Q: The target is a TerB family tellurite resistance protein from Sphingobacteriaceae: MLKRDSLTAQMQQLSHTLAKVKRLIIEDHEPKALEEVIYTLEHYYGTSQKALVAISTDVFMDQIREQAYKAEELNMLAAFLDELAGLNDDEETRKNLWAKVIALYDFIEEEFQTLSFDHIARRNILVRALGME

The starting nanobody, numbered sequentially along its chain, is: QLQLVESGGGLVQAGGSMRLSCAASGTIRRVTVGWHRQAPGKQRELVAKIFGTSTDYDDSVKGRFTISRDNTKNTVYLQMNSLKVEDTAVYYCAAIRYAAGYREYWGQGTQVTVSS

This is the structural model for those sequences.
């Protein structure tokens, strides 16, 4: 129970941070939003945009499988990667990150047998953005 | 809330040229802007789109149409050359923000009529 309660508290904190990022973007405070995303990726997930774009989606997913993340942790990772992509001006970087978001959604659904209407809807939008009609 | 205003449509003879403009009420940074057209009795179809410096065209207009943007004016242009009667349609400008918080905006349309 202690491990489960600690994870719940951590996911609540990440959810709060994600909500702050979304608010900052709406308020046109993008540098602050980017700082929050970068901090979270570095300190909770041990990664960066540079590290992420340097590897293929297949290599990224191999690393994910090795980390034994819970479904909630992967849900939040996908959300932060999606926000990071949206803060980029470079189309290739955006597509690289969005391909990883799609892969995370597919992995979460398959590995944990978890369906999310939000993931399904967002996945369909991202497939269009990538031209994977 | 982004508003889009198309202009530049009208009547033109086959073989002629016309330039459409789509003026946005705000920044089109990180926005995919596209031109769609709808001929009478047909479904709306994508003609061309632009994001940053990346462009894409429907096969039916490649080599004849050019999409471009001026970020300082938040305006996207469609240069249409070698016009055909089949190009007759209402042309709509669309702006799509694919980032999280997805937004889709449409203009009112401008009529392009190509006479034989």

A: All structures and binding outcomes here are computed predictions, not measurements.

Q: True or false: mutating Thr32 to Asp in CDR1 and Ala100 to Gln in CDR3 weakens the binder.

A: False, it is predicted to bind more strongly. Thr32 has no steady contact, whereas Asp32 forms a salt bridge with target Arg94, despite the like charge of target Glu91 nearby. Ala100 only grazes target Glu83, while the longer Gln100 rests against target Ile25. Either mutation could supply the gain. This variant becomes the template, the best design so far, on which further mutations are made and judged.

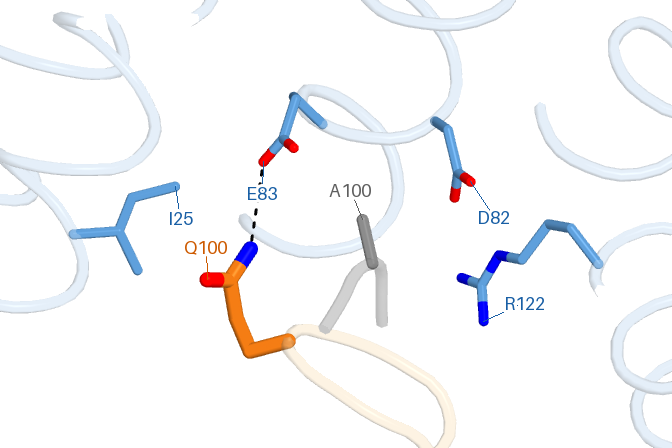
Ala100 to Gln, with the old side chain gray, the new one orange, and target Ile25, Asp82, Glu83 and Arg122 blue. Here and below, any dashes link polar atoms that lie close in one sampled model; only those that persist from model to model count as bonds in the text.

Q: Is Arg30 to Lys in CDR1 likely to harm binding?

A: Yes, it is predicted to be harmful, so Arg30 stays. Both side chains form salt bridges with target Glu30 and Asp89, and lysine adds a hydrogen bond to the backbone of target Gly86. However, it loses arginine's packing against target Leu87 and Asp89, which suggests that fit matters here beyond charge.

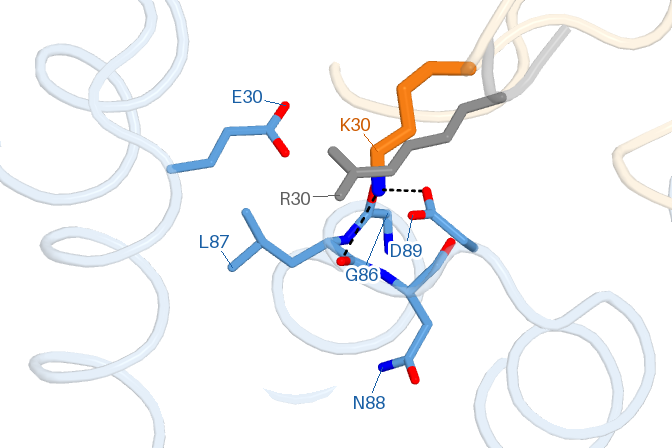
Arg30 to Lys beside target Glu30, Gly86, Leu87 and Asp89.

Q: Would you expect Tyr98 to Trp and Gln100 to Phe, both in CDR3, to help engage the target?

A: No, they are expected to hinder it, and the template stands. Binder Tyr98 lies against target Trp98, Ile125 and Ala129; tryptophan keeps these partners and adds target Arg128. Phe100 trades target Ile25 for Lys22. The larger side chains still find surfaces to touch, so the contacts do not readily explain the decline.

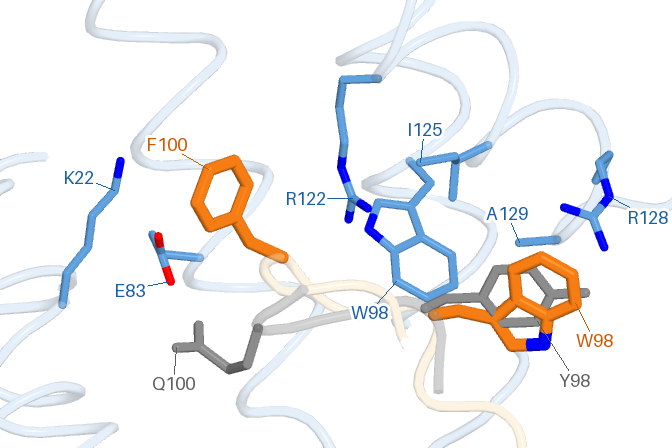
Tyr98 to Trp and Gln100 to Phe, with target Lys22, Trp98, Ile125, Arg128 and Ala129.

Q: Could you say whether Phe51 to Asp in CDR2, with Glu104 to Ala in CDR3, is favourable?

A: No, the prediction is very unfavourable. Phe51 packs against target Glu91 and Arg94. Aspartate pairs with target Lys95 but puts a negative charge beside Glu91, and binder Asp32 loses its bridge to Arg94. Ala104 also gives up a salt bridge with target Arg128. Both mutations may contribute, and neither is kept.

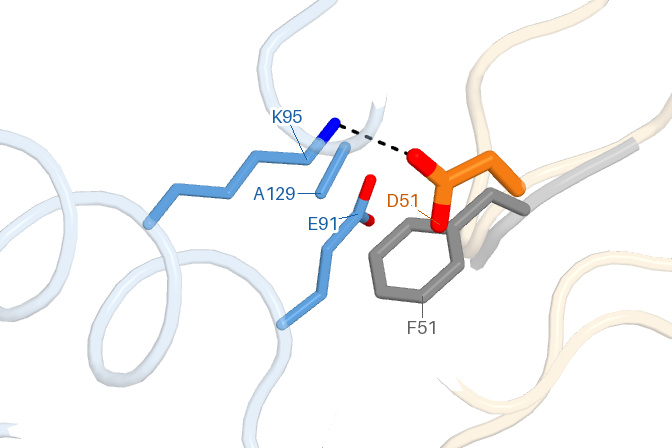
Phe51 to Asp near target Glu91 and Lys95, with the old binder laid onto the new pose.

Q: What about Arg29 to Tyr in CDR1 with Tyr98 to Glu? Worth it?

A: Probably not; binding is predicted to fall sharply. In the template, Arg29 pairs with target Asp89, and Tyr98 covers the hydrophobic patch around target Ile125. The variant has no reliable placement, so its contacts are unknown, but removing a salt bridge and offering a charge to a nonpolar surface could both be costly.

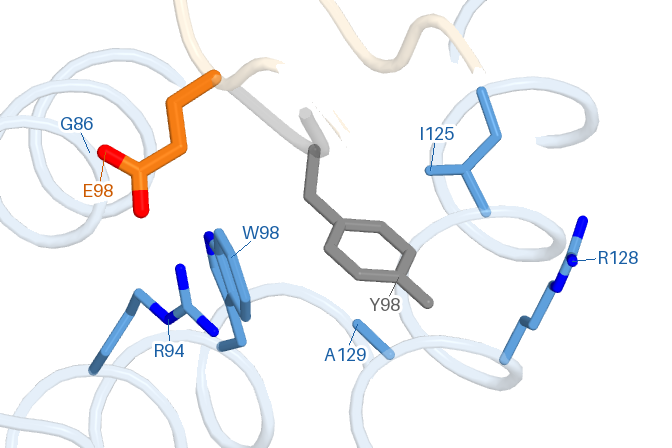
Tyr98 to Glu, overlaid on the template's pose, near target Trp98, Ile125 and Ala129.

Q: Evaluate Phe51 to Asn with Gln100 to Ser against the template.

A: It is predicted to underperform by a wide margin. Asn51 still touches target Glu91 but loses the ring's contact with Arg94, and the short Ser100 hardly reaches target Ile25. Binder Ser54 also comes away from Glu91. Reduced packing at the two sites is a plausible cause.

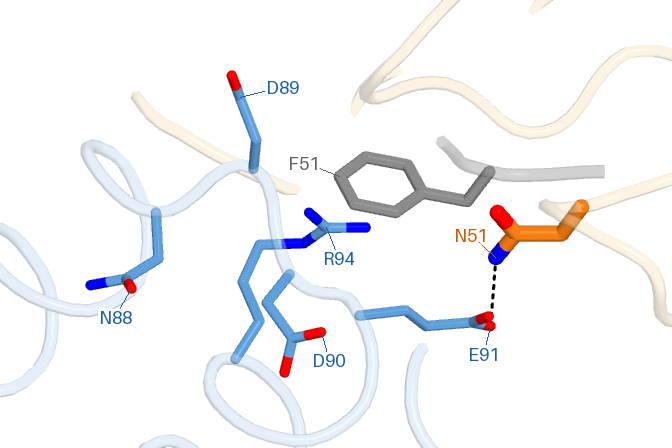
Phe51 to Asn beside target Asp89, Asp90, Glu91 and Arg94.

Q: True or false: Phe51 to Leu with Tyr98 to Ala makes a weaker binder.

A: True, it is predicted to be much weaker. The variant lacks both the ring against target Glu91 and Arg94 and the ring against target Trp98, Ile125 and Ala129. No dependable pose emerges. Smaller nonpolar side chains may cover these surfaces poorly, though the two effects cannot be separated.

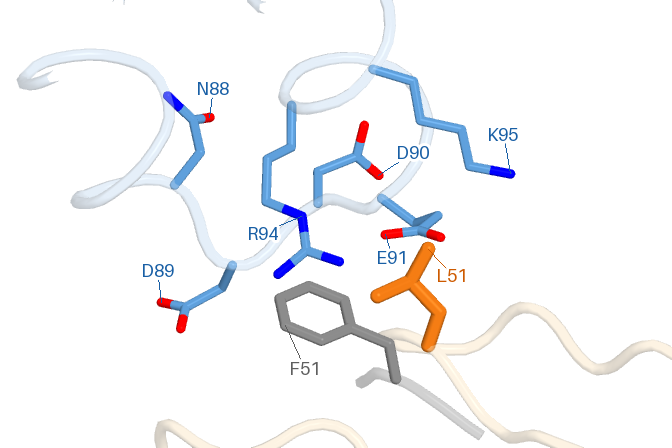
Phe51 to Leu, overlaid on the template's pose, near target Glu91 and Arg94.

Q: Is Arg30 to Thr likely to be harmful?

A: No, it is predicted to be beneficial, and this variant becomes the template. Threonine gives up the salt bridges to target Glu30 and Asp89, but hydrogen bonds to Glu30 and still packs against target Leu87. Binder Arg29 gains contacts with Asp89 and the Leu87 backbone, while binder Thr27 meets target Asp28. A compact polar residue may let its CDR1 neighbours settle closer.

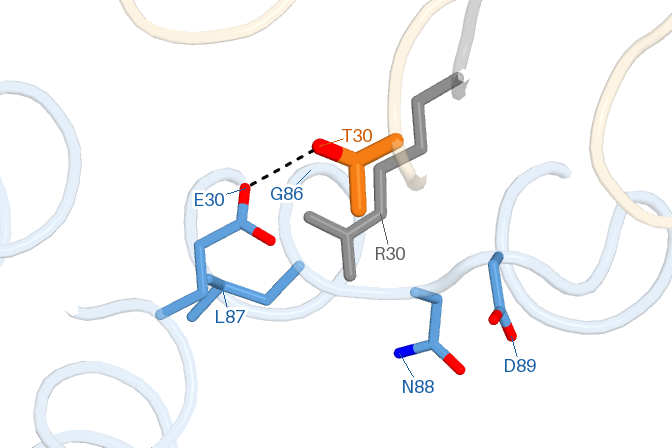
Arg30 to Thr among target Glu30, Leu87 and Asp89.

Q: Would you expect Thr30 to His, with Tyr102 to Ala in CDR3, to help?

A: No, the pair is expected to hinder binding severely. Histidine may be a poor fit where Thr30 meets target Glu30 and Leu87, and alanine removes the ring that lies against target Ile125. The modelled arrangement is too uncertain to show which matters more.

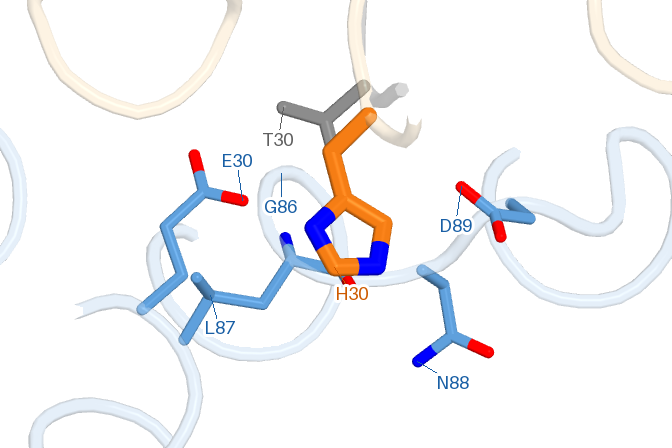
Thr30 to His, with target Glu30, Leu87 and Asp89.

Q: Is Thr30 to Val with Tyr98 to Phe a favourable change?

A: No, it is computed to be strongly unfavourable. Each mutation roughly preserves shape while removing a hydroxyl. Valine cannot make threonine's hydrogen bond to target Glu30. Binder Tyr98 bonds to target Arg122 through its backbone, so the role of its hydroxyl is less clear. With no trustworthy pose for the pair, neither mutation can be singled out.

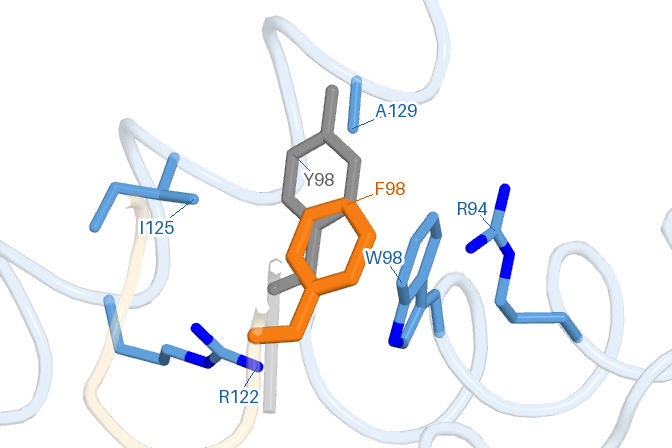
Tyr98 to Phe, overlaid on the template's pose, near target Trp98, Arg122 and Ile125.

Q: Is Arg103 to His in CDR3 worth making?

A: Not for binding; essentially no change is expected. Neither side chain makes steady contact with the target, which probably explains the tolerance. The template keeps Arg103.

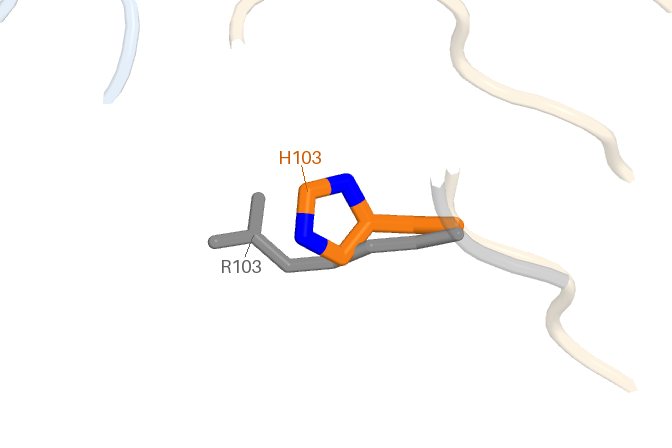
Arg103 to His, with no target residue close enough to draw.

Q: How does Asp32 to Tyr compare with the template?

A: It is predicted to fall far short. The salt bridge to target Arg94 disappears, and tyrosine only brushes that residue and Glu91. Other contacts shift too: binder Thr30 gains a backbone hydrogen bond to Arg94, but binder Thr27 leaves target Asp28 and binder Tyr98 leaves target Ile125. A bulky neutral ring seems a poor substitute for the small acid.

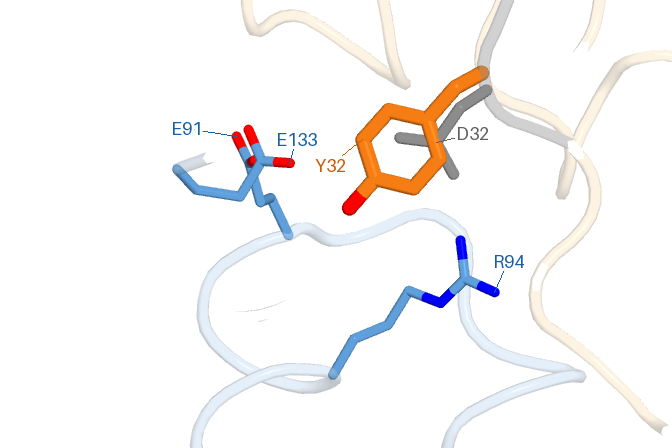
Asp32 to Tyr beside target Glu91 and Arg94.

Q: True or false: Thr30 to Gly weakens binding.

A: True, the predicted loss is large, and the binder cannot be placed with confidence. Glycine has no side chain to bond with target Glu30 or lean on Leu87, and it may also loosen CDR1. Threonine's advantage over arginine therefore seems to involve more than being small.

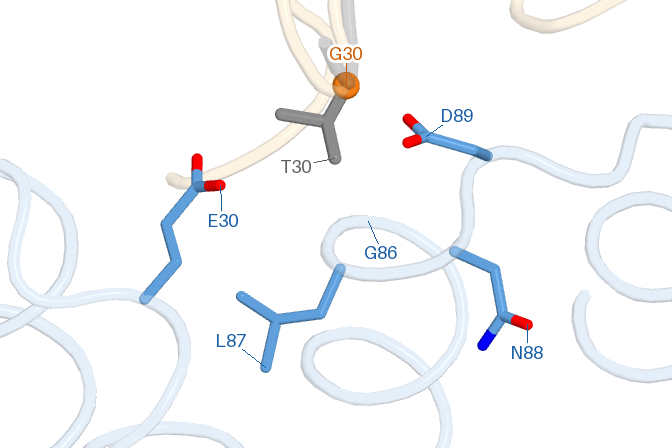
Thr30 to Gly, with target Glu30, Gly86 and Leu87.

Q: Are Ala99 to Leu and Gln100 to Ala, together in CDR3, likely to do harm?

A: Yes, considerable harm is predicted. Ala99 sits at the edge of contact with target Gly86 and Arg122, where leucine might not fit. In this template Gln100 touches target Lys22 and hydrogen bonds to its backbone, a bond that an alanine side chain cannot make. Both explanations are tentative, since the variant's pose is unresolved.

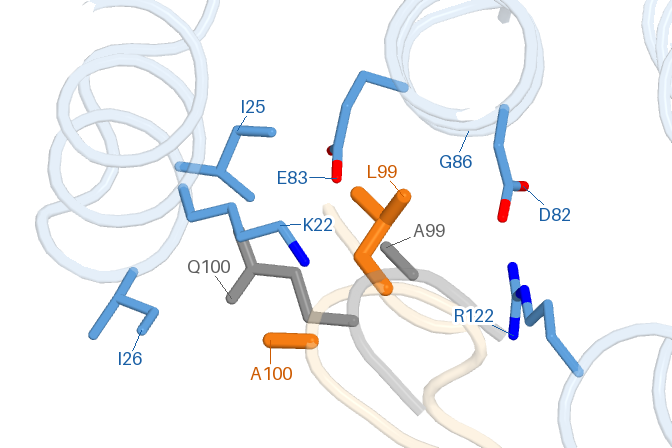
Ala99 to Leu and Gln100 to Ala, with target Lys22, Ile25, Gly86 and Arg122.

Q: Would you expect Asp32 to Glu to help engagement?

A: No, it is expected to hinder it greatly, leaving no convincing bound arrangement. Glutamate keeps the charge and adds just one methylene group. This suggests that the salt bridge with target Arg94 depends on aspartate's reach and geometry as well as its charge.

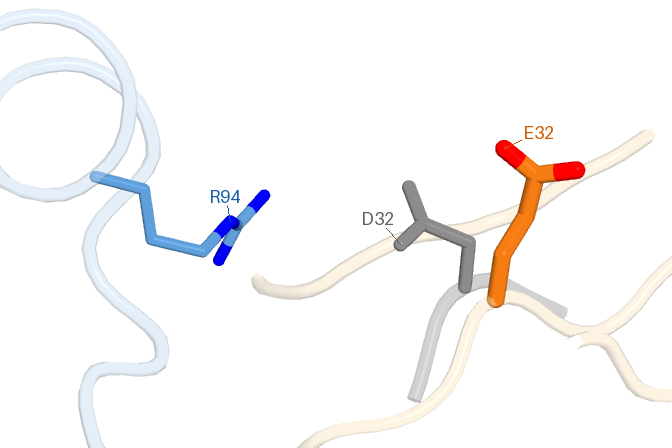
Asp32 to Glu, with target Arg94.

Q: Could you say whether Phe51 to Tyr is favourable?

A: No, it is predicted to be highly unfavourable. In this template Phe51 nestles against target Asp89, Asp90, Glu91 and Arg94. An added hydroxyl may crowd that site or be buried without a partner, although there is no reliable pose to confirm either idea.

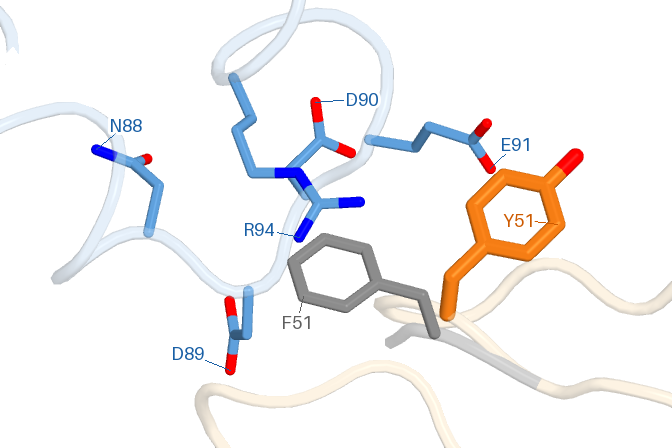
Phe51 to Tyr, overlaid on the template's pose, near target Asp89, Asp90, Glu91 and Arg94.

Q: How about Gln100 to Asp with Gly101 to Glu in CDR3? Worth it?

A: Probably, yes. A gain in binding is predicted, and this variant becomes the template. Asp100 gives up glutamine's contacts with target Lys22 and only skims Ile25 and Ile26. Where Gly101 offers a backbone hydrogen bond to target Arg122, Glu101 forms salt bridges with both Lys22 and Arg122, despite target Glu83 nearby. Binder Arg97 also gains a bridge to target Asp28. The new charge pairs plausibly outweigh the losses, including binder Tyr98's bond to Arg122, but the credit belongs to the two mutations jointly.

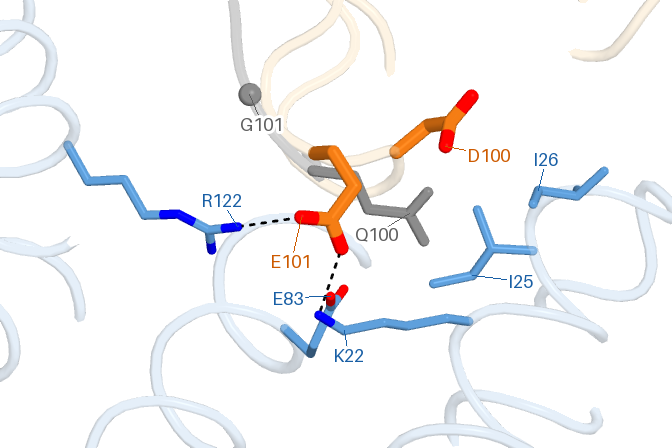
Gln100 to Asp and Gly101 to Glu among target Lys22, Ile25, Ile26, Glu83 and Arg122.

Q: Evaluate Thr30 to Arg with Glu101 to Gly against the template.

A: It is predicted to underperform badly, with no settled pose, so the template stands. These reversions remove threonine's fit against target Glu30 and Leu87 and glutamate's bridges to target Lys22 and Arg122. The sequence differs from the first variant only in having Asp100 for Gln100, which suggests that Asp100 is no asset by itself.

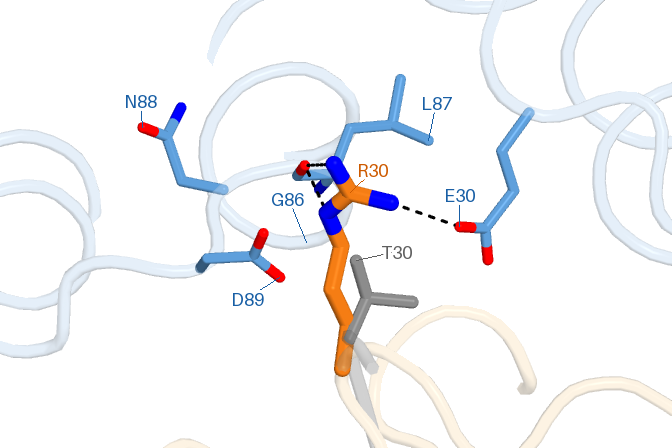
Thr30 to Arg, with target Glu30, Leu87 and Asp89.

Q: Which design ranks best overall?

A: The variant carrying Arg30 to Thr, Thr32 to Asp, Ala100 to Asp and Gly101 to Glu. It is predicted to bind far better than the start, with a confidently modelled interface. Its sequence is: QLQLVESGGGLVQAGGSMRLSCAASGTIRTVDVGWHRQAPGKQRELVAKIFGTSTDYDDSVKGRFTISRDNTKNTVYLQMNSLKVEDTAVYYCAAIRYADEYREYWGQGTQVTVSS

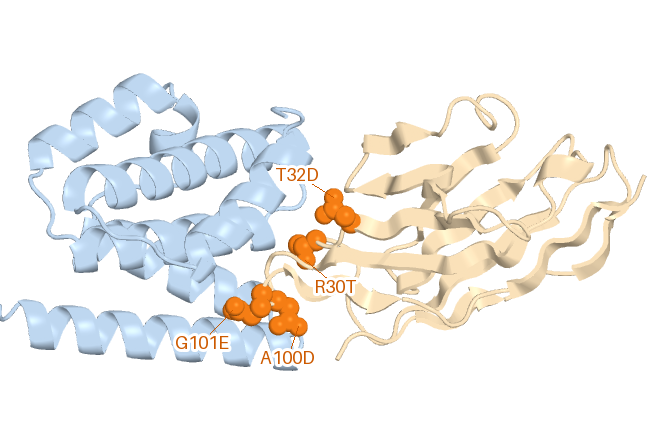
The whole final complex, with the target pale blue, the binder pale orange and the side chains that differ from the start as orange spheres.

Q: What does this target want from a binder?

A: The predictions favour closely fitted polar contacts supported by aromatic packing. In CDR1, that means a compact, hydrogen-bonding Thr30 against target Glu30 and Leu87, a short acidic Asp32 facing target Arg94, and a basic Arg29 pairing with target Glu30 and Asp89. In CDR2, Phe51 lays a plain aromatic ring against target Asp89 to Glu91 and Arg94.

In CDR3, Tyr98 and Tyr102 cover the target helix bearing Ile125 and Leu126, and the small Ala99 fits against target Gly86. Arg97 pairs with target Asp28 and Glu30, and Glu101 with target Lys22 and Arg122. These CDR3 preferences, like that for Arg29, are less certain because they rest on contacts and paired mutations.

The predictions argue against lysine or glycine at binder position 30, a longer or bulkier residue at 32, and replacing the interface rings. Even changes as conservative as Asp32 to Glu or Phe51 to Tyr carry large predicted costs.